User: The target is a response regulator receiver domain-containing protein from Alphaproteobacteria.

Target sequence: MIDSVNRRTLRVLVVEDEYLIALEMEALLEELGCEVIGPAPSVKKALALLDLERPGFAILDVNLGNERSTPVAQALVEMNVPYVVATGYEAKHLPETVLRDAPRLRKPLTIHQLRRVLADPERG

Starting minibinder: QFNREEYRQFLRRVYRFLREVAGNPRARSREFERLKSIAYELLREALRSLRRGDERGFEFYLARAEAVFELLRALAA

Predicted complex (target, then binder):
């Protein structure tokens, strides 16, 4: 739930390697009043963006081409940035704790899923 | 008006098409890649128009993206 006394625009890091999916995520988040950091198509780009600023939230695709987003999730934990992982069909078992234990959104993402996740600022 | 929903539905249609033709040699040509890049730029501009509340710009860029998409379909046929 967004506190009406604190009117800061939420800045959301999006890590997604598929261009059209990233555009869709951007459109959804902007409809919800968020500003998007990125989208970052790779671990390297995502980490570079985190070096420049601390987002208020992040949405990570589990798989980014031939690599997993694990290092980004690890960085977000160290920075105390809440995040969720977006999954497709093939990510049914996630051995990495930082990906497995994170809240999971099923792609394709909807505005209702995002609204629910963004309304819970103290996600455990 | 659901311009944002129209935009997202179009993105999903393009994505599905590109997945369907991923194994098609005609979808690997330099011309196909060039048109795909143009479509992507037009879709980026359409999103920038939505961000600004520019309905005429949105319609302009989306219509051109649709036209380029039809060319992509023709090349992969």
């Amino acid at each position: 739930m967004i506190d009406s006394v604190n009117r800061r625009t939420l800045r959301v890091l999006v890590v997604e390697d598929e261009y059209l999916i990233a555009l869709e995520m951007e459109a959804l988040l902007e409809e919800l009043g968020c500003e998007v950091i990125g989208p970052a198509p790779s671990v390297k780009k995502a980490l570079a963006l985190l070096d420049l600023e601390r987002p208020g939230f992040a949405i990570l695709d589990v798989n980014l081409g031939n690599e997993r987003s694990t290092p980004v999730a690890q960085a977000l934990v160290e920075m105390n940035v809440p995040y969720v992982v977006a999954t497709g069909y093939e990510a049914k078992h996630l051995p990495e704790t930082v990906l497995r234990d994170a809240p999971r959104l099923r792609k394709p993402l909807t505005i209702h899923q995002l609204r629910r996740v963004l309304a819970d600022p103290e996600r455990g | 008006q659901f311009n944002r929903e129209e935009y997202r539905q179009f993105l999903r249609r393009v994505y599905r098409f590109l997945r369907e033709v991923a194994g098609n040699p005609r979808a690997r040509s330099r011309e196909f890649e060039r048109l795909k890049s143009i479509a992507y730029e037009l879709l980026r501009e359409a999103l920038r128009s939505l961000r600004r509340g520019d309905e005429r710009g949105f319609e302009f860029y989306l219509a051109r993206a649709e036209a380029v998409f039809e060319l992509l379909r023709a090349l992969a046929a």

Model: All structures and binding changes here come from computer prediction, not laboratory measurement.

User: In the binder's first helix, Arg12 forms a salt bridge with target Glu24 and a hydrogen bond to the target's Leu109 backbone, while Leu18 grazes target Leu20. What happens with alanine in place of Arg12 and valine in place of Leu18?

Model: The mutant ranks far lower, with no reliable predicted pose, so the starting design remains the baseline. Alanine can make neither of arginine's side-chain bonds, a likely cost, though valine may contribute.

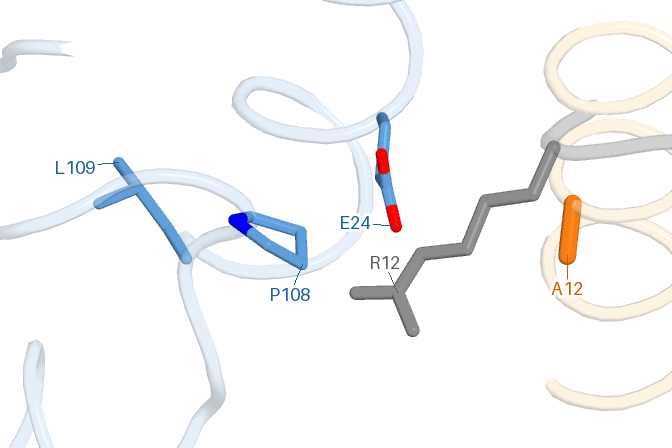
Alanine in place of Arg12 near target Glu24, Pro108 and Leu109, with the old side chain gray, the new one orange and target residues blue. Each close-up shows one of several predicted models, with close polar atoms joined by dashes; only those that persist from model to model count as bonds in the text.

User: Binder Arg4 rests against target Glu31, and Tyr40, in the second helix, against target Tyr19 and Leu20. What about glutamate in place of Arg4 and threonine in place of Tyr40?

Model: This is expected to hurt badly, and no dependable pose emerges. Glutamate may repel Glu31, and threonine is probably too short to cover the hydrophobic pair.

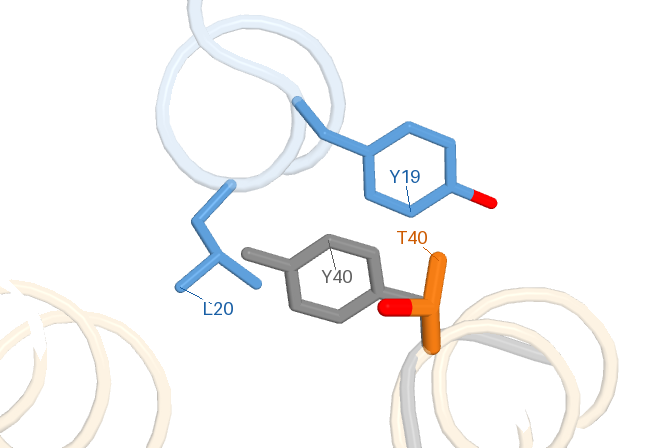
Threonine in place of Tyr40, laid onto the baseline's pose near target Tyr19 and Leu20.

User: And methionine in place of Arg8 with arginine in place of Leu11? Arg8 touches target Glu24 and Leu28 and pairs with Glu31; Leu11 sits on target Leu23 and Glu24.

Model: By the score it is far inferior, and its placement is uncertain. Methionine gives up a salt bridge, while arginine probably forces a charge into a partly hydrophobic contact.

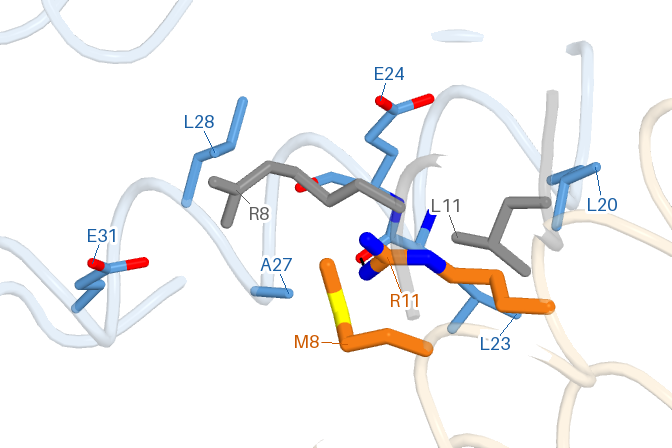
Methionine in place of Arg8 and arginine in place of Leu11, near target Leu23, Glu24, Leu28 and Glu31.

User: What of proline in place of Arg12, the partner of target Glu24, and glycine in place of Tyr40, which covers target Tyr19 and Leu20?

Model: It ranks much lower, without a trustworthy pose. Both replacements remove contacting side chains, and both tend to destabilize helices.

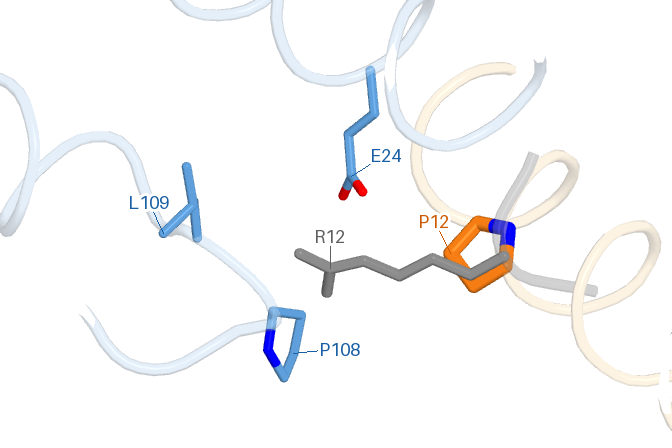
Proline in place of Arg12, laid onto the baseline's pose near target Glu24, Pro108 and Leu109.

User: How about phenylalanine in place of Arg4, beside target Glu31, and arginine in place of Ala63, a third-helix residue with no consistent target contact?

Model: The pair is expected to help and becomes the baseline. Phe4 lies across target Ala27, Glu30 and Glu31, though binder Arg44 loses contact with target Leu23. The ring plausibly suits alanine's methyl group and the glutamates' carbon stems. Arg63 has no steady contact, but an indirect contribution remains possible.

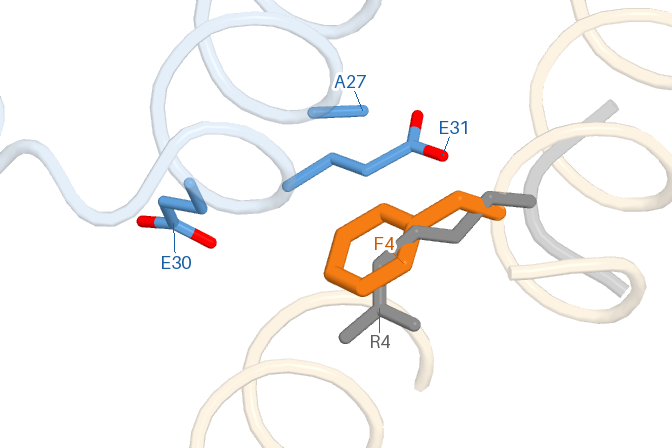
Phenylalanine in place of Arg4, near target Ala27, Glu30 and Glu31.

User: Binder Val14 touches target Leu20, as does Tyr40, which also meets Tyr19. What about threonine in place of Val14 and glutamine in place of Tyr40?

Model: That mutant ranks lower. Thr14 still meets Leu20, and binder Tyr15 gains contact with target Glu18, but Gln40 keeps only Tyr19. Leu20 probably prefers less polar neighbors.

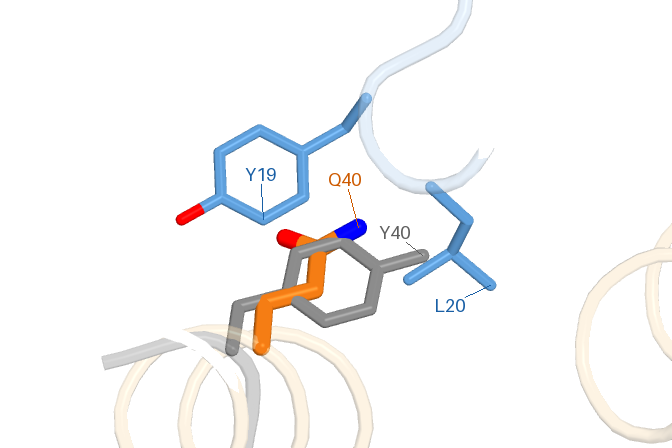
Glutamine in place of Tyr40, near target Tyr19 and Leu20.

User: In this baseline, Arg12 pairs with target Glu24 and touches Pro108, and Arg44 hydrogen-bonds to target Tyr19. What about histidine in place of Arg12 and glutamine in place of Arg44?

Model: A large drop in rank follows. Gln44 preserves the bond to Tyr19, but His12 only hydrogen-bonds to Glu24, losing the salt bridge and Pro108. That suggests arginine's charge and reach matter.

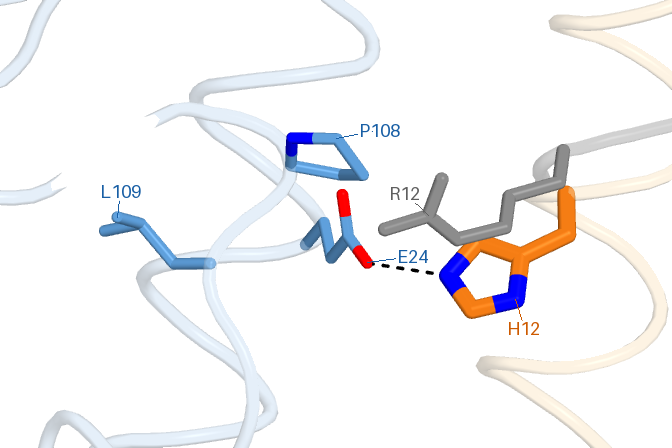
Histidine in place of Arg12, near target Glu24, Pro108 and Leu109.

User: And lysine in place of Arg8, the partner of target Glu31, with isoleucine in place of Leu43, which skims target Leu20 and Leu23?

Model: The mutant is much inferior by the score and has no convincing pose. Lysine retains the charge but lacks arginine's broad bonding tip, and isoleucine's branching may fit the helix poorly. Either could be responsible.

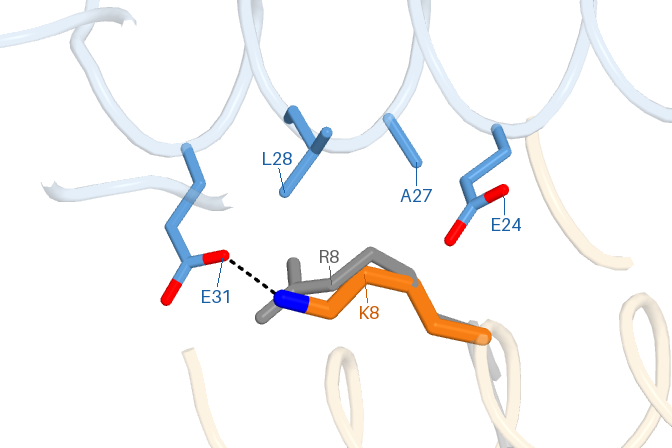
Lysine in place of Arg8, near target Glu24, Ala27, Leu28 and Glu31.

User: What about threonine in place of Arg8, which spans target Glu24, Leu28 and Glu31, and methionine in place of Leu47, which lies on target Glu26 and Ala27?

Model: They are expected to hurt substantially. Met47 adds target Leu23 and Glu30, and binder Tyr40 gains a backbone hydrogen bond with target Tyr19, but Thr8 keeps only Glu24. Losing Leu28 and the Glu31 salt bridge probably outweighs those additions.

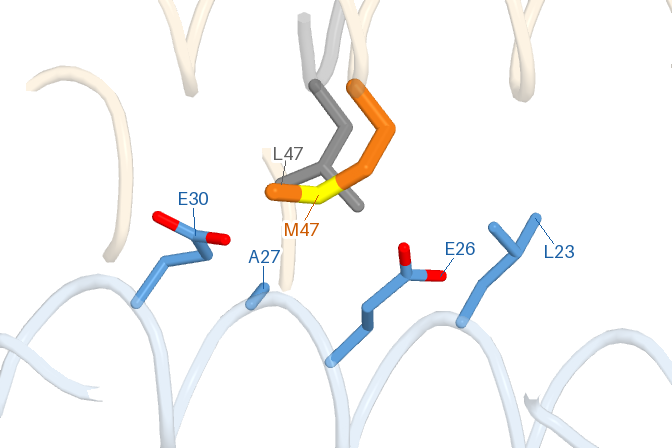
Methionine in place of Leu47, near target Leu23, Glu26, Ala27 and Glu30.

User: At the binder's tip, Gln1 brushes target Glu31 and Phe2 has no lasting contact. What about serine in place of Gln1 and arginine in place of Phe2?

Model: This ranks higher and is the new baseline. Ser1 makes a backbone hydrogen bond with Glu31, perhaps because a small residue lets the tip settle. Arg2 has no steady contact, although its charge may suit this acidic surface; their effects can't be separated.

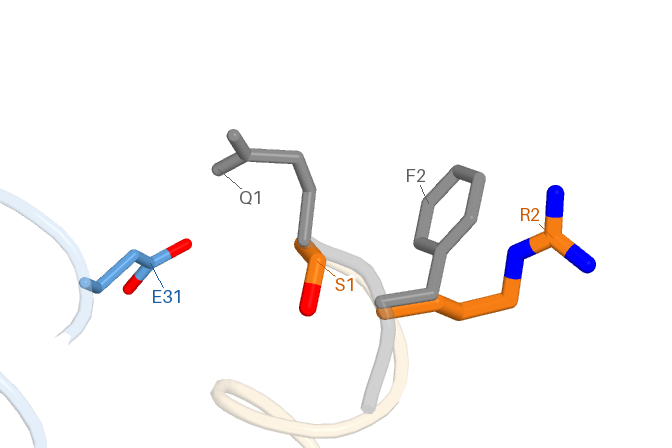
Serine in place of Gln1 and arginine in place of Phe2, near target Glu31.

User: Binder Tyr15 covers target Leu20 and Ile21, and Tyr40 covers target Tyr19 and Leu20. How do histidine in place of Tyr15 and glutamate in place of Tyr40 fare?

Model: The score finds them inferior. His15 keeps both contacts and adds a hydrogen bond to target Glu18, but Glu40 loses Leu20, as glutamine did. Uncovering that leucine is a plausible cost.

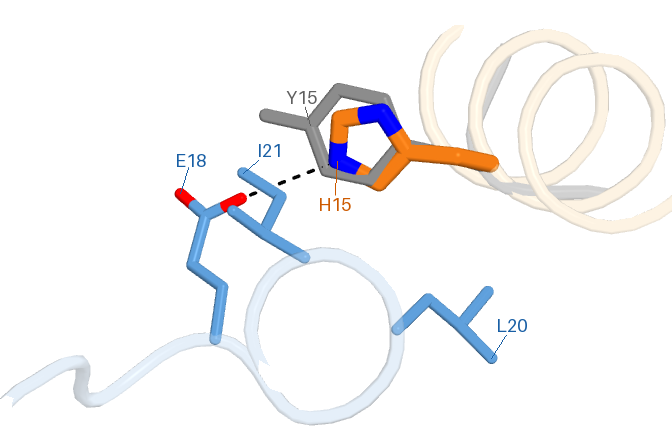
Histidine in place of Tyr15, near target Glu18, Leu20 and Ile21.

User: What about glutamine in place of Glu33 and aspartate in place of Arg48, second-helix residues with no regular target contact?

Model: The rank is essentially unchanged, and the baseline stays. Neither new residue engages the target, which probably explains the tolerance.

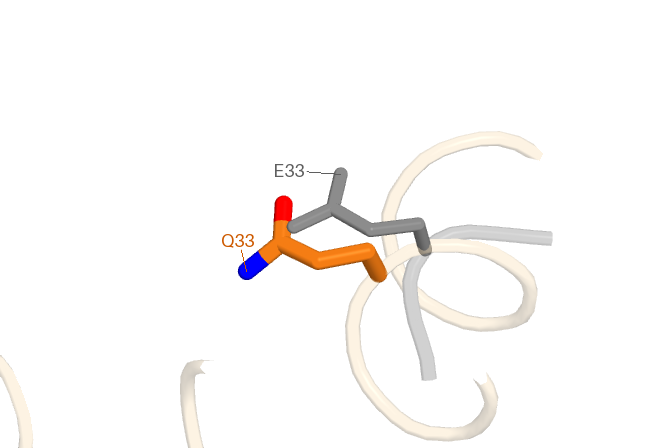
Glutamine in place of Glu33, with no target residue close enough to draw.

User: And tyrosine in place of Ser1, bonded to target Glu31, with methionine in place of Leu43, at the fringe of target Leu20 and Leu23?

Model: This ranks far lower. Met43 packs against both leucines, but Tyr1 loses the hydrogen bond and only grazes Glu31. Bulk may unsettle the tip, or methionine may crowd the interface.

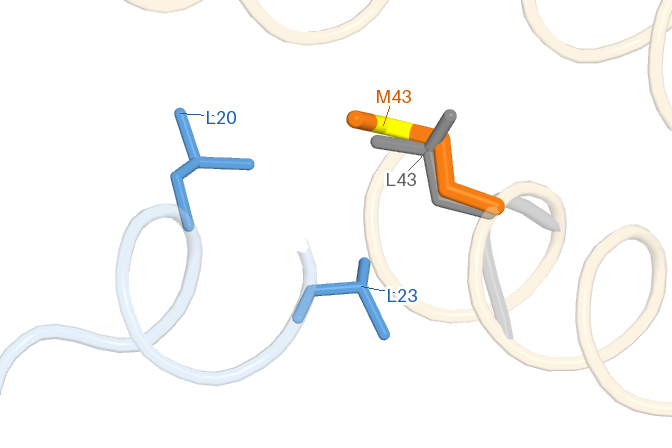
Methionine in place of Leu43, near target Leu20 and Leu23.

User: What about histidine in place of Ser1, at target Glu31, and tyrosine in place of Leu11, against target Leu23 and Glu24?

Model: The predicted harm is large, and no reliable pose is found. Tyrosine may be too big for leucine's space, while histidine could disturb the tip.

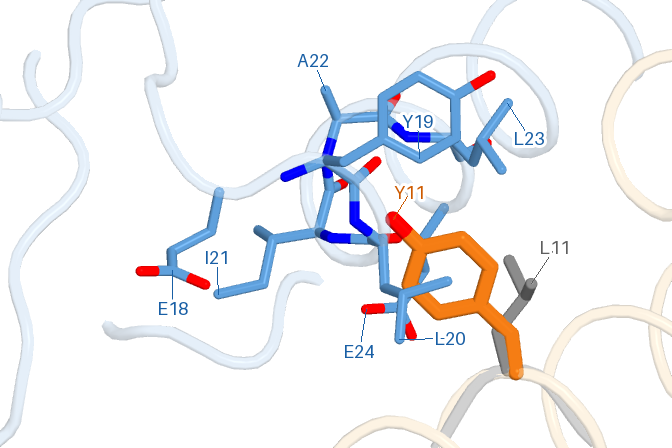
Tyrosine in place of Leu11, laid onto the baseline's pose near target residues including Leu20, Leu23 and Glu24.

User: Binder Phe4 spans target Ala27, Glu30 and Glu31, while Arg63 has no steady contact. What about restoring arginine in place of Phe4 and alanine in place of Arg63?

Model: The reversal ranks much lower. Arg4 touches only Glu31, and binder Ser1 loses its hydrogen bond. The ring may therefore support the tip too, though positions 4 and 63 again change together.

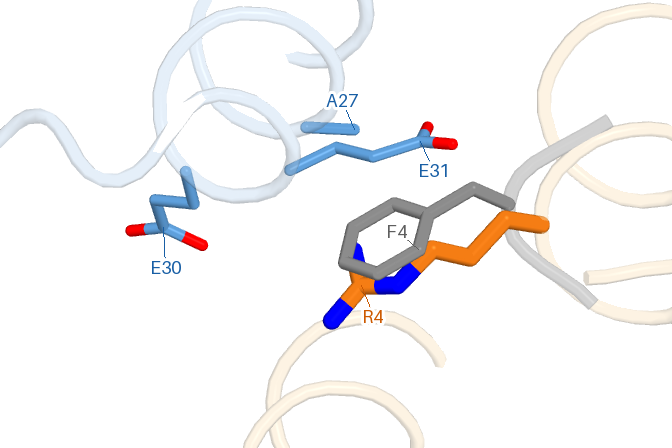
Arginine in place of Phe4, near target Ala27, Glu30 and Glu31.

User: And isoleucine in place of Phe4, on that same patch, with lysine in place of Arg12, which engages target Glu24, Pro108 and Leu109?

Model: By the score, this is far inferior. Ile4 misses Glu30, and Lys12 hardly reaches Glu24. Binder Arg8 shifts from target Glu24 to Ala27, Ser1 loses its hydrogen bond, and Arg44 loses its salt bridge to target Glu26. Hydrophobicity and charge apparently need the matching shapes.

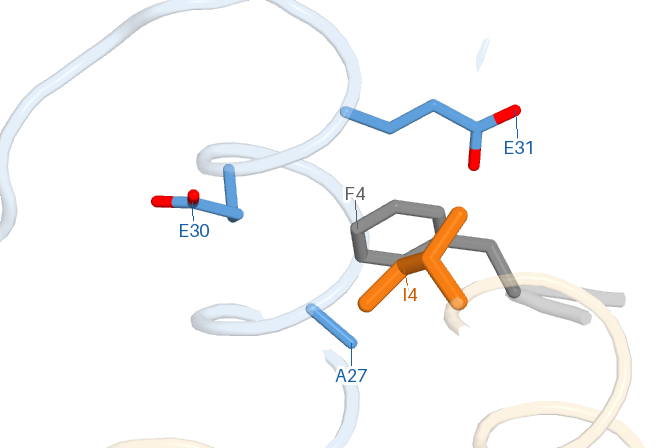
Isoleucine in place of Phe4, near target Ala27, Glu30 and Glu31.

User: What of lysine in place of Ser1 and asparagine in place of Arg12, bonded to target Glu31 and Glu24 respectively?

Model: Expect them to hurt considerably. Each new residue merely brushes its glutamate. Asparagine is probably too short for arginine's contacts, and lysine forms no salt bridge despite its charge.

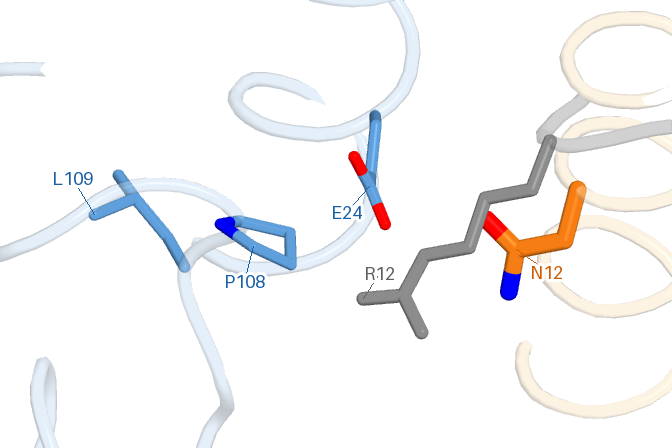
Asparagine in place of Arg12, near target Glu24, Pro108 and Leu109.

User: How about glutamine in place of Leu11, on target Leu23 and Glu24, and isoleucine in place of Leu43, just touching target Leu20 and Leu23?

Model: It ranks far lower, with the pose unresolved. Glutamine may be too polar beside Leu23, but the earlier mutant containing Ile43 also fell sharply, so either could matter.

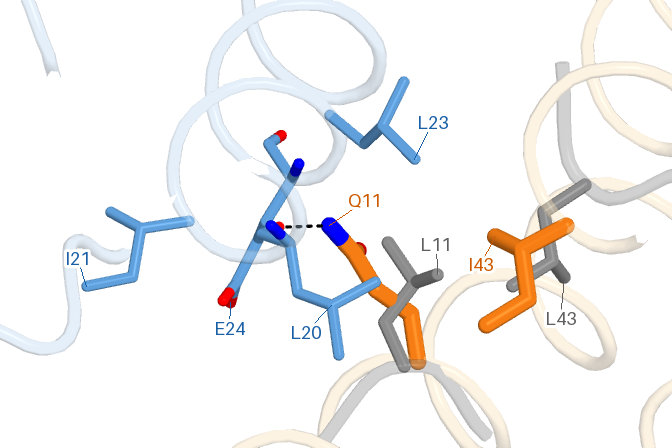
Glutamine in place of Leu11 and isoleucine in place of Leu43, near target Leu20, Ile21, Leu23 and Glu24.

User: And leucine in place of Phe4, over target Ala27, Glu30 and Glu31, with arginine in place of Tyr40, over target Tyr19 and Leu20?

Model: This is expected to hurt greatly, and the binder cannot be placed with confidence. Both positions lose aromatic rings that probably suit these surfaces.

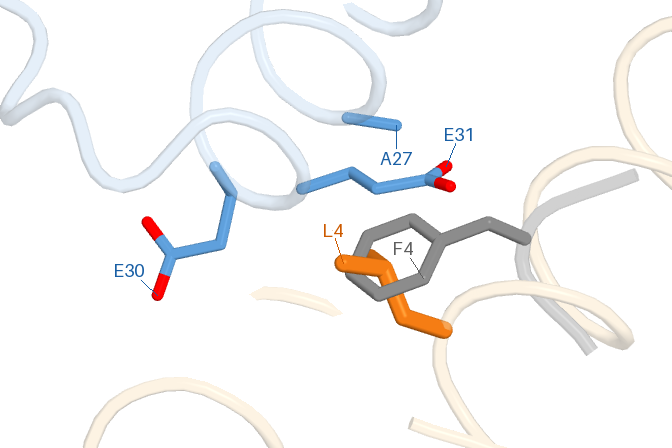
Leucine in place of Phe4, near target Ala27, Glu30 and Glu31.

User: Which design is best overall?

Model: The baseline carrying Ser1, Arg2, Phe4 and Arg63, which ranks above the start and has a confidently predicted interface.

Final sequence: SRNFEEYRQFLRRVYRFLREVAGNPRARSREFERLKSIAYELLREALRSLRRGDERGFEFYLRRAEAVFELLRALAA

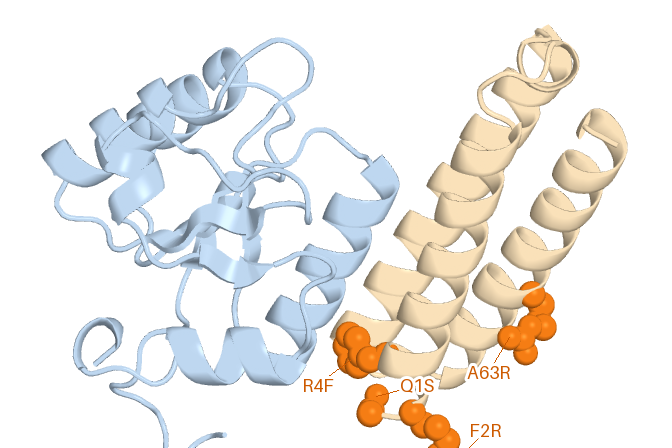
The final complex, with the target pale blue, the binder pale orange and side chains that differ from the start as orange spheres.

User: What does this target want from a binder?

Model: The predictions favor hydrophobic cover along its helix, flanked by arginines that meet its glutamates. Binder Leu11, Val14, Tyr15 and Tyr40 cover target Tyr19, Leu20, Ile21 and Leu23, while binder Phe4, Tyr7 and Leu47 gather around target Ala27. Binder Arg8, Arg12, Arg44 and Arg51 pair with target Glu31, Glu24, Glu26 and Glu30 respectively, and a small Ser1 bonds to Glu31.

They disfavor replacing Arg8 or Arg12, even with lysine, removing the rings at 4 and 40, putting polar or bulky residues at 11, and enlarging position 1. Leucine looks safest at 43, while 33 and 48 appear tolerant. Because replacements always come in pairs, each single-position preference remains an inference.